# Reading a nanobody interface on a GNAT acetyltransferase

The target is a GNAT family acetyltransferase from Butyrivibrio, possibly a single domain of it, and the binder is a nanobody. Every structure and outcome here comes from computational prediction, with no assay behind it.

Target sequence: MIKENDIYSLIHYEYGLPYSGDYNGMRYRIARNPLERVFGKKEKGEATLETTVWKGPFAFDTTTEEKITKEFPFTEEGRLELVEWLNAMYETDKDKWKTGKISNVLKS

Starting nanobody: EVQLVESGGGLVQAGGSLRLFCAASGFTSSNSTSAWLRQAPGKRREWVALILRRGTEVYADSVKDRFTISRDNAKNTVSLQMNSLKPEDTAIYFCARFGEGRPSLWGQGTQVTVSS

Predicted structure:
């Protein structure tokens, strides 16, 4: 399963840095929304953790697969909740996600 | 063995409402995410609604603002309130529970049919 420590802390996202991972063919991306560097600023504004899943193996910007996106609060609680959502999404459609593994793509 | 059993399905006119229930037939951990999914004829099973173990509700875009997932820990049940039903909502509806360190549990499904 995806662990809380696999996705970085809130500080990473305050730097305006996305993170993209791959769990058994389920690709995912987490980014601050709005996507901007606010680390070290006095006032950071309202934001969310924008979390997207798609079938692999291709990157967020190059894939043609359907993207499913949900917003979570930009808080530690929201960070933990998005990990729960990623793992739930994997469990809902394992057979689909597994077809996105690089090993399965190379076979076809 | 623990089993999930759905109920509350049936035939309803477009614009109507139904409430689905999901009960566990044995002991289940309170530390789990619960889900409703559906499978329309000729389509893959798709996620509809989740209630995370921390209580946050997450919905597929197609049902947002029409469906509400709820959990009653005292009764060990999860429910799905479905309002403003459309013919496109016709499907077999399944409940599921996903727990850390345990196999996922799935129900057998209940038919919902929305007539125009």

Numbering is sequential along each chain rather than by an antibody scheme. Target residues are marked as such, and all others are the nanobody's.

The starting design sits across a helical stretch of the target and a neighbouring strand. Its second binding loop, CDR2, lies over target Glu81, Glu84, Trp85 and Ala88, while CDR3 reaches target Glu91, Thr92 and Met1. In the framework, Trp47 rests against target Lys70, Met89 and Thr92, and Arg44 and Asp61 form salt bridges with target Asp93 and Lys70, respectively.

Each mutant is compared with its parent, the best design so far.

## 1. Position 58

This mutant has isoleucine in place of Val58, a CDR2 residue touching target Lys70 and Trp85. Predicted affinity is essentially unchanged, and the parent stays. Isoleucine keeps those contacts and reaches target Phe72, so there seems to be room for an extra carbon but little reward.

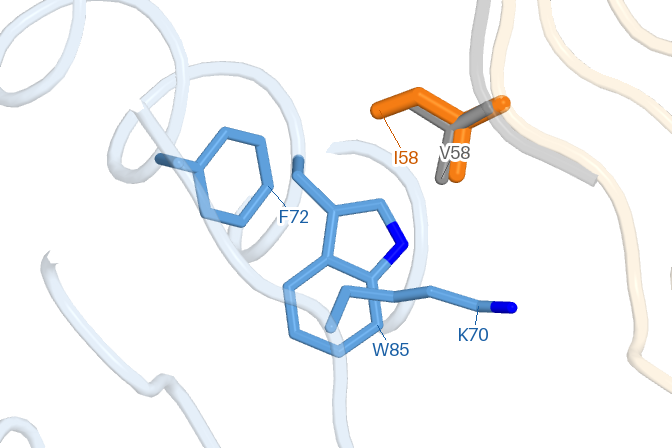
Isoleucine (new, orange) in place of Val58 (old, gray), with target Lys70, Phe72 and Trp85 (blue). Each close-up shows one of several predicted models, with close polar atoms joined by dashes; a bond that most other predictions lack is treated as absent in the text.

## 2. Positions 33 and 54

Glycine goes in place of Thr33, which grazes target Glu84 and Ala88 from CDR1, and isoleucine in place of Arg54, which touches target Leu80 and pairs with target Glu84. The calculation strongly disfavors the pair, and no reliable pose emerges. Lost charge pairing or a looser CDR1 could be responsible.

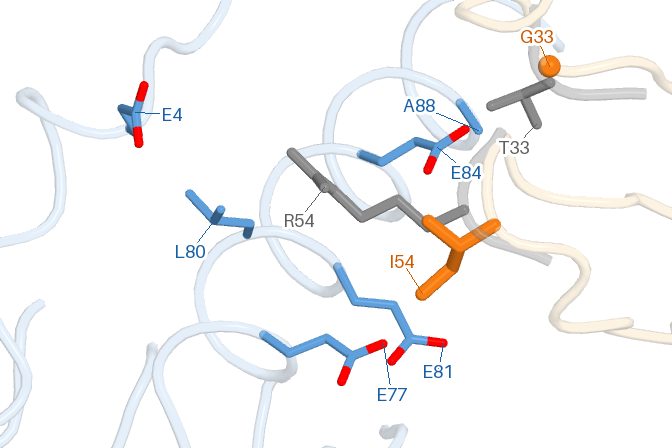
Glycine in place of Thr33 and isoleucine in place of Arg54, near target Leu80, Glu84 and Ala88.

## 3. Position 52

Asparagine is tried in place of Leu52, which lies against target Glu81 and Glu84. Predicted affinity decreases sharply, and the model cannot place the nanobody with confidence. Despite its acidic neighbours, this position may need a hydrophobic group, since glutamate has a nonpolar stem beneath its charged tip.

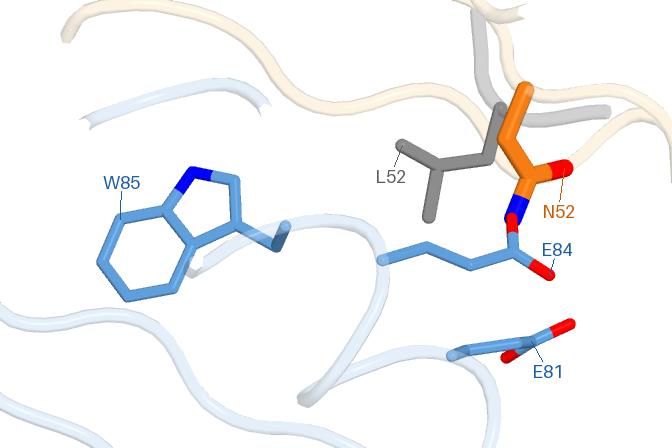
Asparagine in place of Leu52, laid onto the parent's pose, with target Glu81, Glu84 and Trp85.

## 4. Positions 100 and 104

CDR3 receives tyrosine in place of Glu100, which touches target Met1, and glutamine in place of Ser104, which hydrogen-bonds to target Glu91. The mutant scores below the parent. Tyrosine still meets target Met1, but glutamine only brushes target Glu91 and Lys94. The missing hydrogen bond is a plausible cause, though neither mutation is isolated.

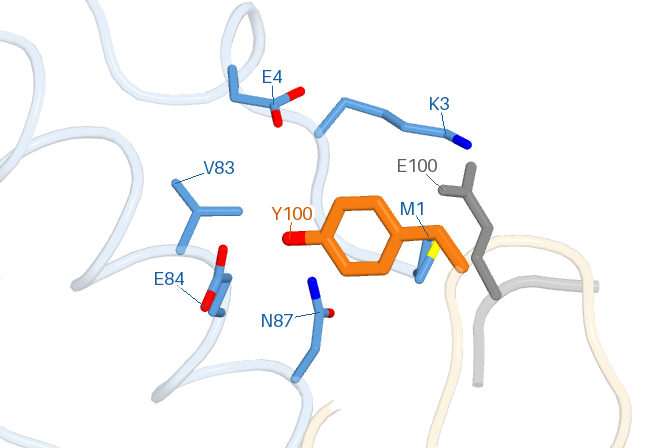
Tyrosine in place of Glu100, with target Met1, Lys3, Glu4 and Asn87.

## 5. Position 59

Here glutamine stands in place of Tyr59, whose backbone hydrogen-bonds to target Lys70. The two designs score about level, so the parent is kept. The bond survives, as expected for one that does not use the side chain.

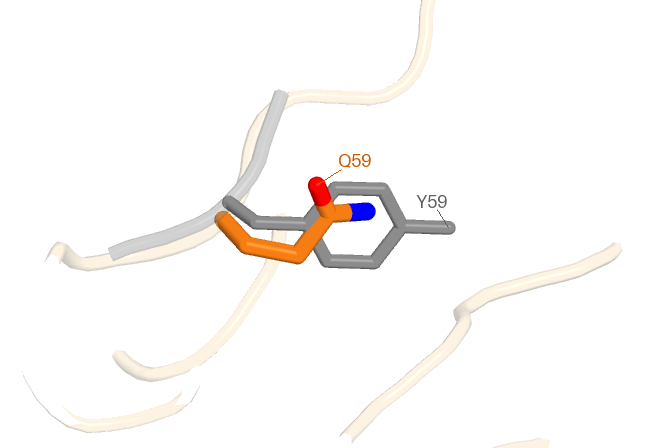
Glutamine in place of Tyr59, with no target residue close enough to draw.

## 6. Position 100

Valine in place of Glu100 changes the residue beside target Met1. Predicted affinity hardly moves, and the parent remains. Valine has no consistent partner on the target, suggesting that this contact contributes little.

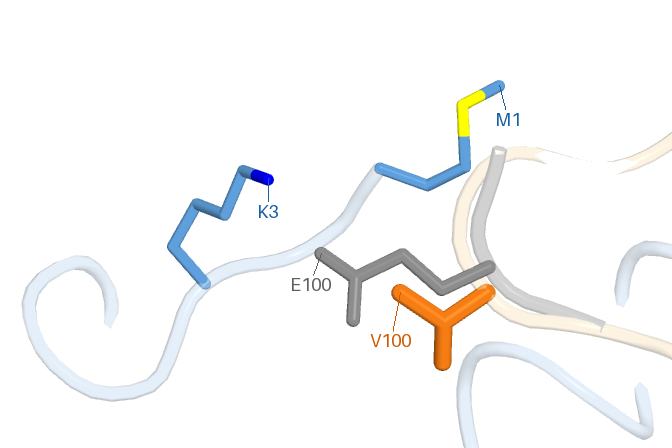
Valine in place of Glu100, with target Met1 and Lys3.

## 7. Position 52

This time histidine goes in place of Leu52, against target Glu81 and Glu84. The mutant badly underperforms in silico and yields no trustworthy pose. Like asparagine, histidine is polar and shaped differently from leucine, and either property could spoil the fit.

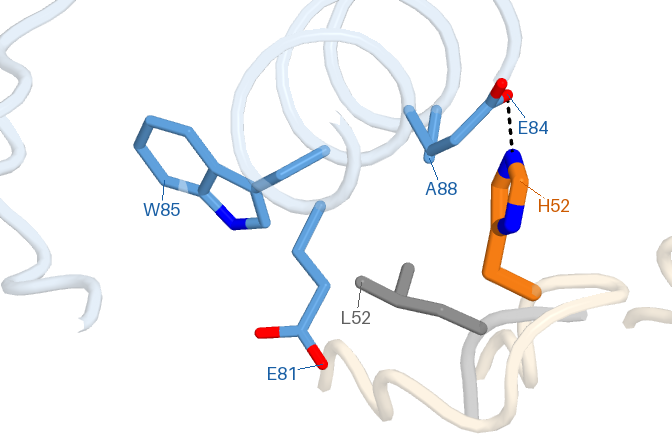
Histidine in place of Leu52, with target Glu81, Glu84, Trp85 and Ala88.

## 8. Positions 50 and 57

CDR2 takes phenylalanine in place of Leu50, which touches target Ala88, and glutamine in place of Glu57, which makes no lasting contact. Predicted affinity increases, and this mutant becomes the parent.

The ring spans target Trp85, Ala88, Met89 and Thr92, while Gln57 stays clear. Around it, Trp106 gains target Thr92 as Trp47 loses it, and Phe98 leaves target Ala88. Fuller coverage of this largely hydrophobic patch is the likely benefit, although the pair alone cannot establish that.

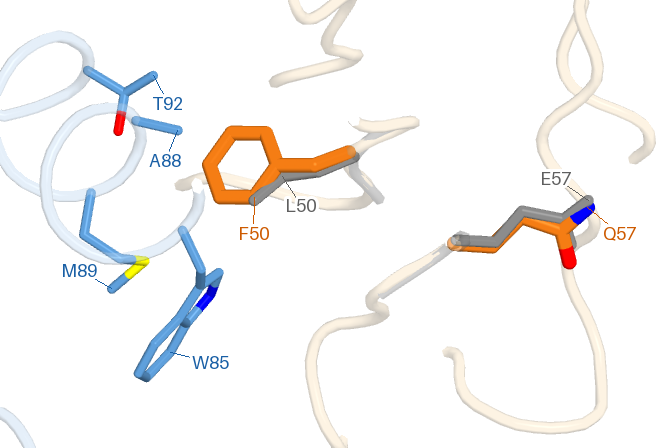
Phenylalanine in place of Leu50 and glutamine in place of Glu57, with target Trp85, Ala88, Met89 and Thr92.

## 9. Position 50

Isoleucine in place of Phe50 exchanges the ring covering that patch for a branched chain. The calculation disfavors it. Isoleucine reaches only target Ala88, and Trp47 and Phe98 resume their earlier contacts. Because Gln57 is still present, this isolates the ring's value, which probably lies in its breadth.

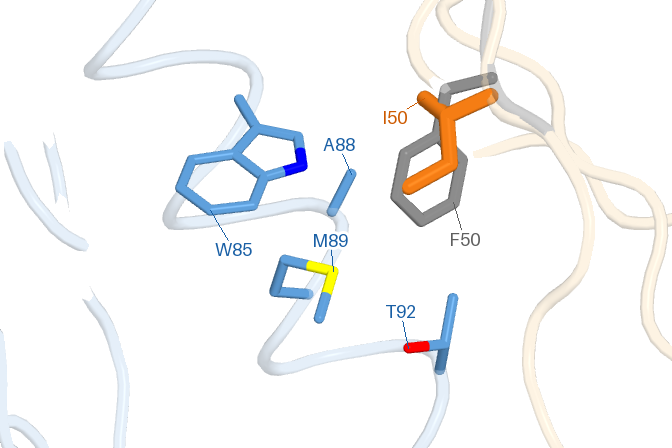
Isoleucine in place of Phe50, with target Trp85, Ala88, Met89 and Thr92.

## 10. Positions 50 and 100

Leucine returns in place of Phe50 on the same patch, with lysine in place of Glu100, which now only skims target Met1. The result scores below the parent. Lysine rests against target Met1, but leucine retains only target Ala88, and Trp106 loses target Thr92. The resemblance to mutant 9 points toward the missing ring.

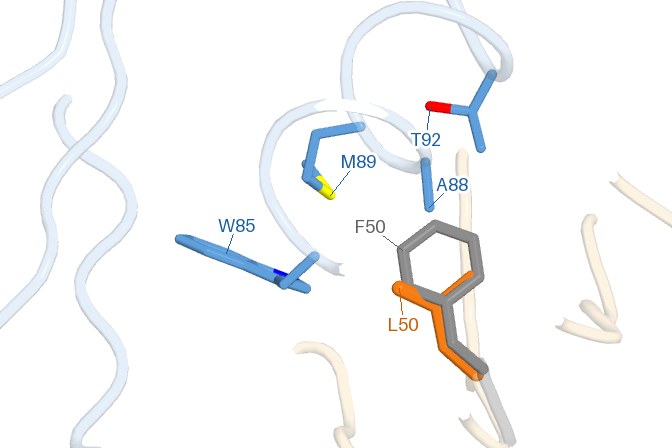
Leucine in place of Phe50, with target Trp85, Ala88, Met89 and Thr92.

## 11. Position 54

The mutation is leucine in place of Arg54, which in this parent touches target Glu77 and no longer forms a salt bridge. It outperforms the parent in silico and is carried forward.

Leucine lies against target Glu77 and Glu81, and the backbones of Leu54 and Gly55 hydrogen-bond to target Glu81. Thr33 gains a hydrogen bond to target Glu84 as Arg53's backbone loses one, and Leu52 reaches target Trp85. Leucine appears to let the loop settle more closely, which may matter more than a positive charge.

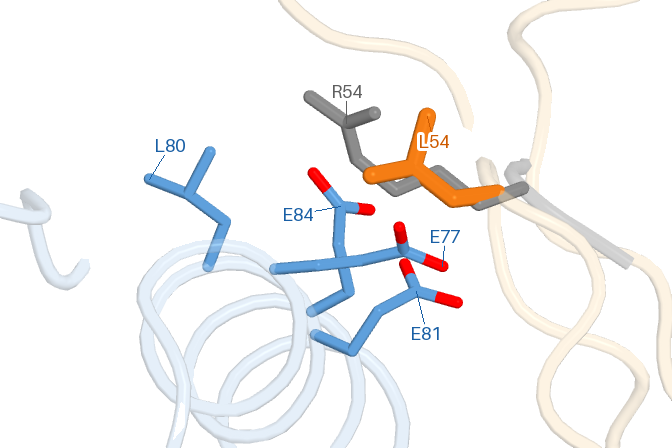
Leucine in place of Arg54, with target Glu77, Leu80, Glu81 and Glu84.

## 12. Positions 59 and 104

This mutant combines glutamate in place of Tyr59, backbone-bonded to target Lys70, with asparagine in place of Ser104, hydrogen-bonded to target Glu91. Predicted affinity decreases steeply. Both bonds persist, and although Thr56 leaves target Phe72, the contacts do not explain so large a loss.

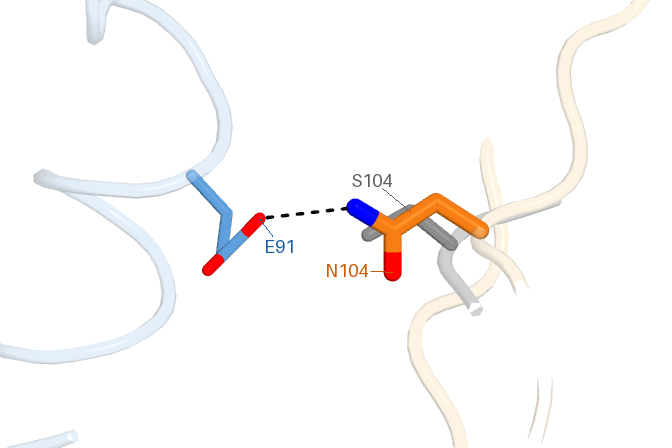
Asparagine in place of Ser104, with target Glu91.

## 13. Positions 52 and 98

Isoleucine goes in place of Leu52, now touching target Phe72, Glu81, Glu84 and Trp85. Asparagine goes in place of Phe98, which in this parent covers target Ala88, Glu91 and Thr92. The mutant scores far below the parent.

The nanobody shifts: isoleucine misses target Phe72, asparagine merely grazes target Glu84, and Arg44's salt bridge breaks. Either mutation could have unseated it.

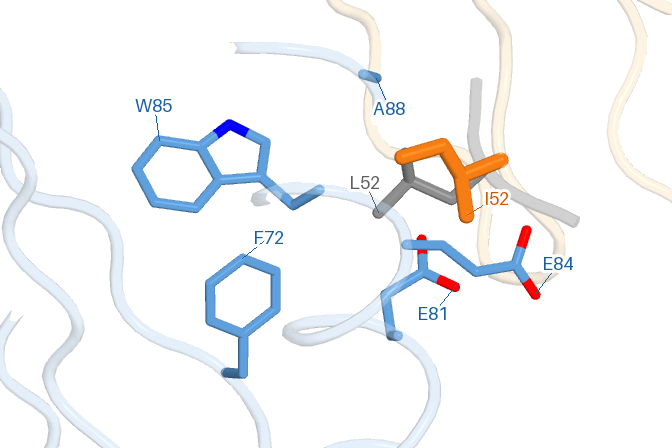
Isoleucine in place of Leu52, with target Phe72, Glu81, Glu84 and Trp85.

## 14. Positions 52 and 54

Valine in place of Leu52, beside target Phe72 and Trp85, accompanies isoleucine in place of Leu54, beside target Glu77 and Glu81. The pair is heavily disfavored by the calculation, with no dependable pose. Both newcomers are hydrophobic but branch next to the backbone, suggesting that shape matters in this loop.

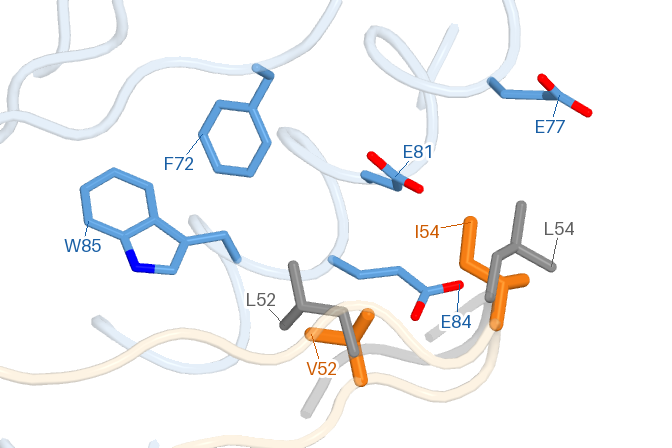
Valine in place of Leu52 and isoleucine in place of Leu54, with target Phe72, Glu77, Glu81 and Trp85.

## 15. Position 98

Tyrosine in place of Phe98 adds a hydroxyl to the ring over target Ala88, Glu91 and Thr92. Predicted affinity decreases. Tyrosine holds no stable contact, and Trp106 loses target Thr92. The site may lack room or a partner for the hydroxyl.

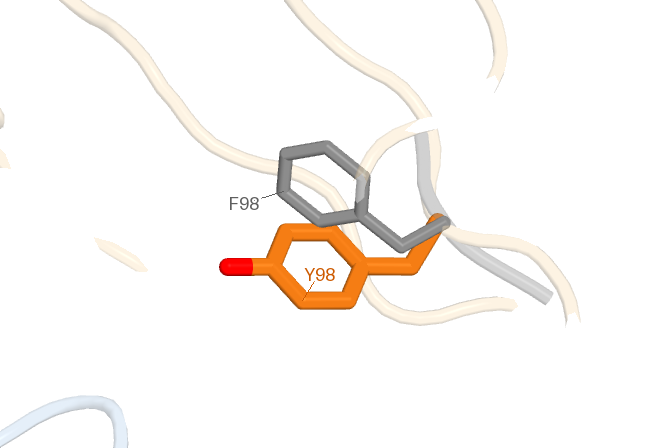
Tyrosine in place of Phe98, with the parent laid onto the new pose and no target residue close enough to draw.

## 16. Positions 54 and 104

Isoleucine in place of Leu54, against target Glu77 and Glu81, comes with glycine in place of Ser104, the partner of target Glu91. This mutant underperforms in silico. Isoleucine touches only target Glu81, the backbone bonds from positions 54 and 55 disappear, and glycine loses target Glu91. Both sites may contribute.

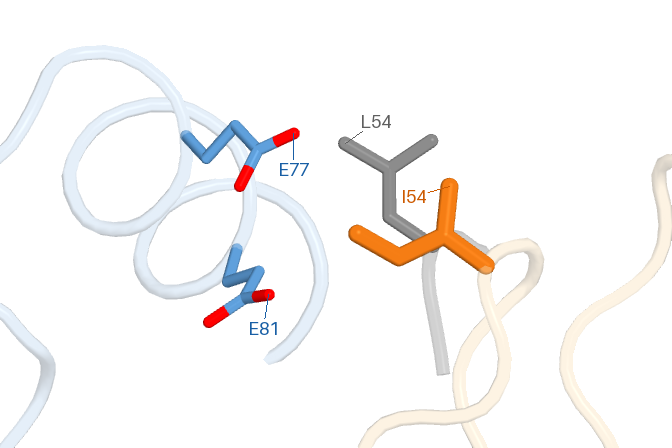
Isoleucine in place of Leu54, with target Glu77 and Glu81.

## 17. Positions 58 and 59

Isoleucine goes in place of Val58, which touches target Lys70, Phe72 and Trp85, and tryptophan in place of Tyr59, backbone-bonded to target Lys70. The calculation strongly disfavors them. Those contacts survive, yet Leu52 loses target Trp85, and Leu54 loses target Glu77 and its backbone bond. Isoleucine was neutral in an earlier parent, so tryptophan or the combination may disturb the loop.

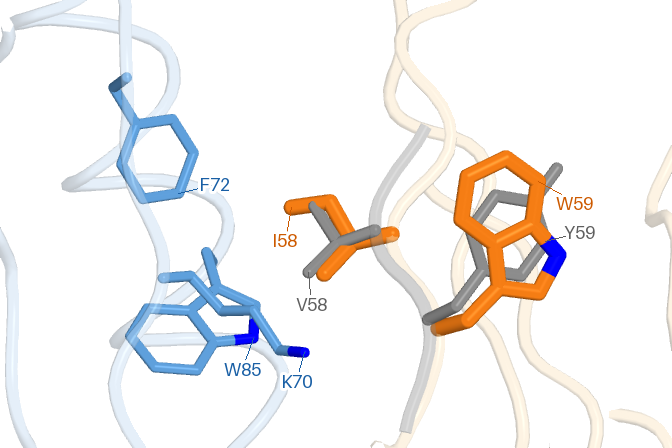
Isoleucine in place of Val58 and tryptophan in place of Tyr59, with target Lys70, Phe72 and Trp85.

## 18. Positions 54 and 98

Arginine returns in place of Leu54, beside target Glu77 and Glu81, with asparagine in place of Phe98, over target Ala88, Glu91 and Thr92. Predicted affinity decreases greatly. Arginine forms a salt bridge with target Glu84, but the backbone bonds from positions 54 and 55 vanish, and asparagine only skims the ring's former partners. The bridge apparently cannot offset these losses.

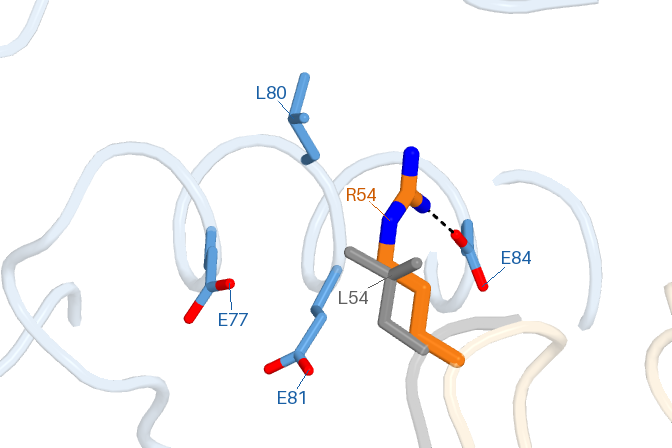
Arginine in place of Leu54, with target Glu77, Leu80, Glu81 and Glu84.

## 19. Position 55

Valine is put in place of Gly55, whose backbone hydrogen-bonds to target Glu81. The mutant scores far below the parent. Valine scarcely meets that glutamate, and Leu54 and Thr56 also lose their backbone bonds to it. Glycine probably permits a turn that valine cannot adopt.

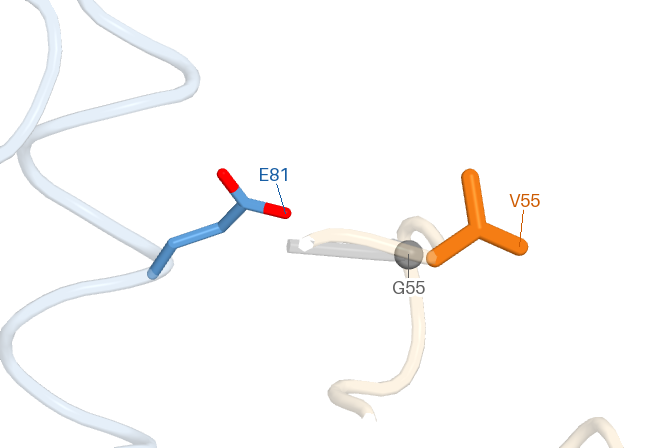
Valine in place of Gly55, with target Glu81.

## What the target wants from a binder

The best design is mutant 11, with phenylalanine in place of Leu50, leucine in place of Arg54 and glutamine in place of Glu57. Its predicted affinity is far above the start's, and its interface is modelled with confidence.

Final nanobody: EVQLVESGGGLVQAGGSLRLFCAASGFTSSNSTSAWLRQAPGKRREWVAFILRLGTQVYADSVKDRFTISRDNAKNTVSLQMNSLKPEDTAIYFCARFGEGRPSLWGQGTQVTVSS

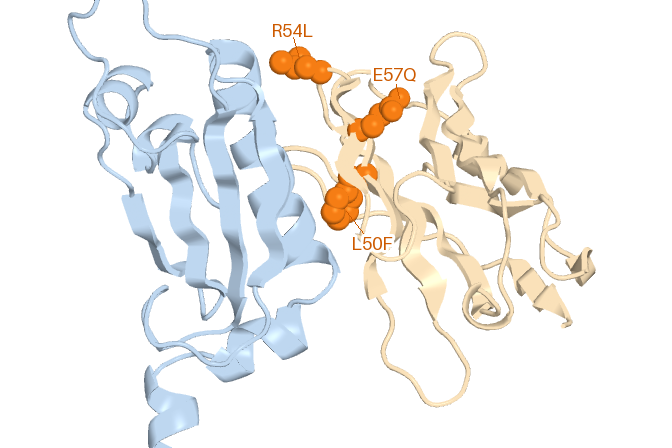
The final complex, with the target pale blue, the nanobody pale orange and side chains that differ from the start as orange spheres.

The predictions favor a broad ring at position 50, covering target Trp85, Ala88, Met89 and Thr92, with phenylalanine at 98 alongside. They also favor leucines at 52 and 54 and glycine at 55, apparently so that the backbone from Arg53 to Thr56 can hydrogen-bond to target Glu81. Arg53 and Thr33 engage target Glu84, and Ser104 suits target Glu91, though it was never changed alone. The framework salt bridges remain but were not tested directly.

Isoleucine at 58, glutamine at 59 and valine at 100 were each neutral in the starting design. The calculations argue against polar residues at 52, smaller aliphatic ones at 50, a hydroxyl at 98 and valine at 55, and, less directly, against branching next to the backbone at 52 or 54. Acidic as this surface is, the predictions prefer a close-fitting leucine to arginine at 54.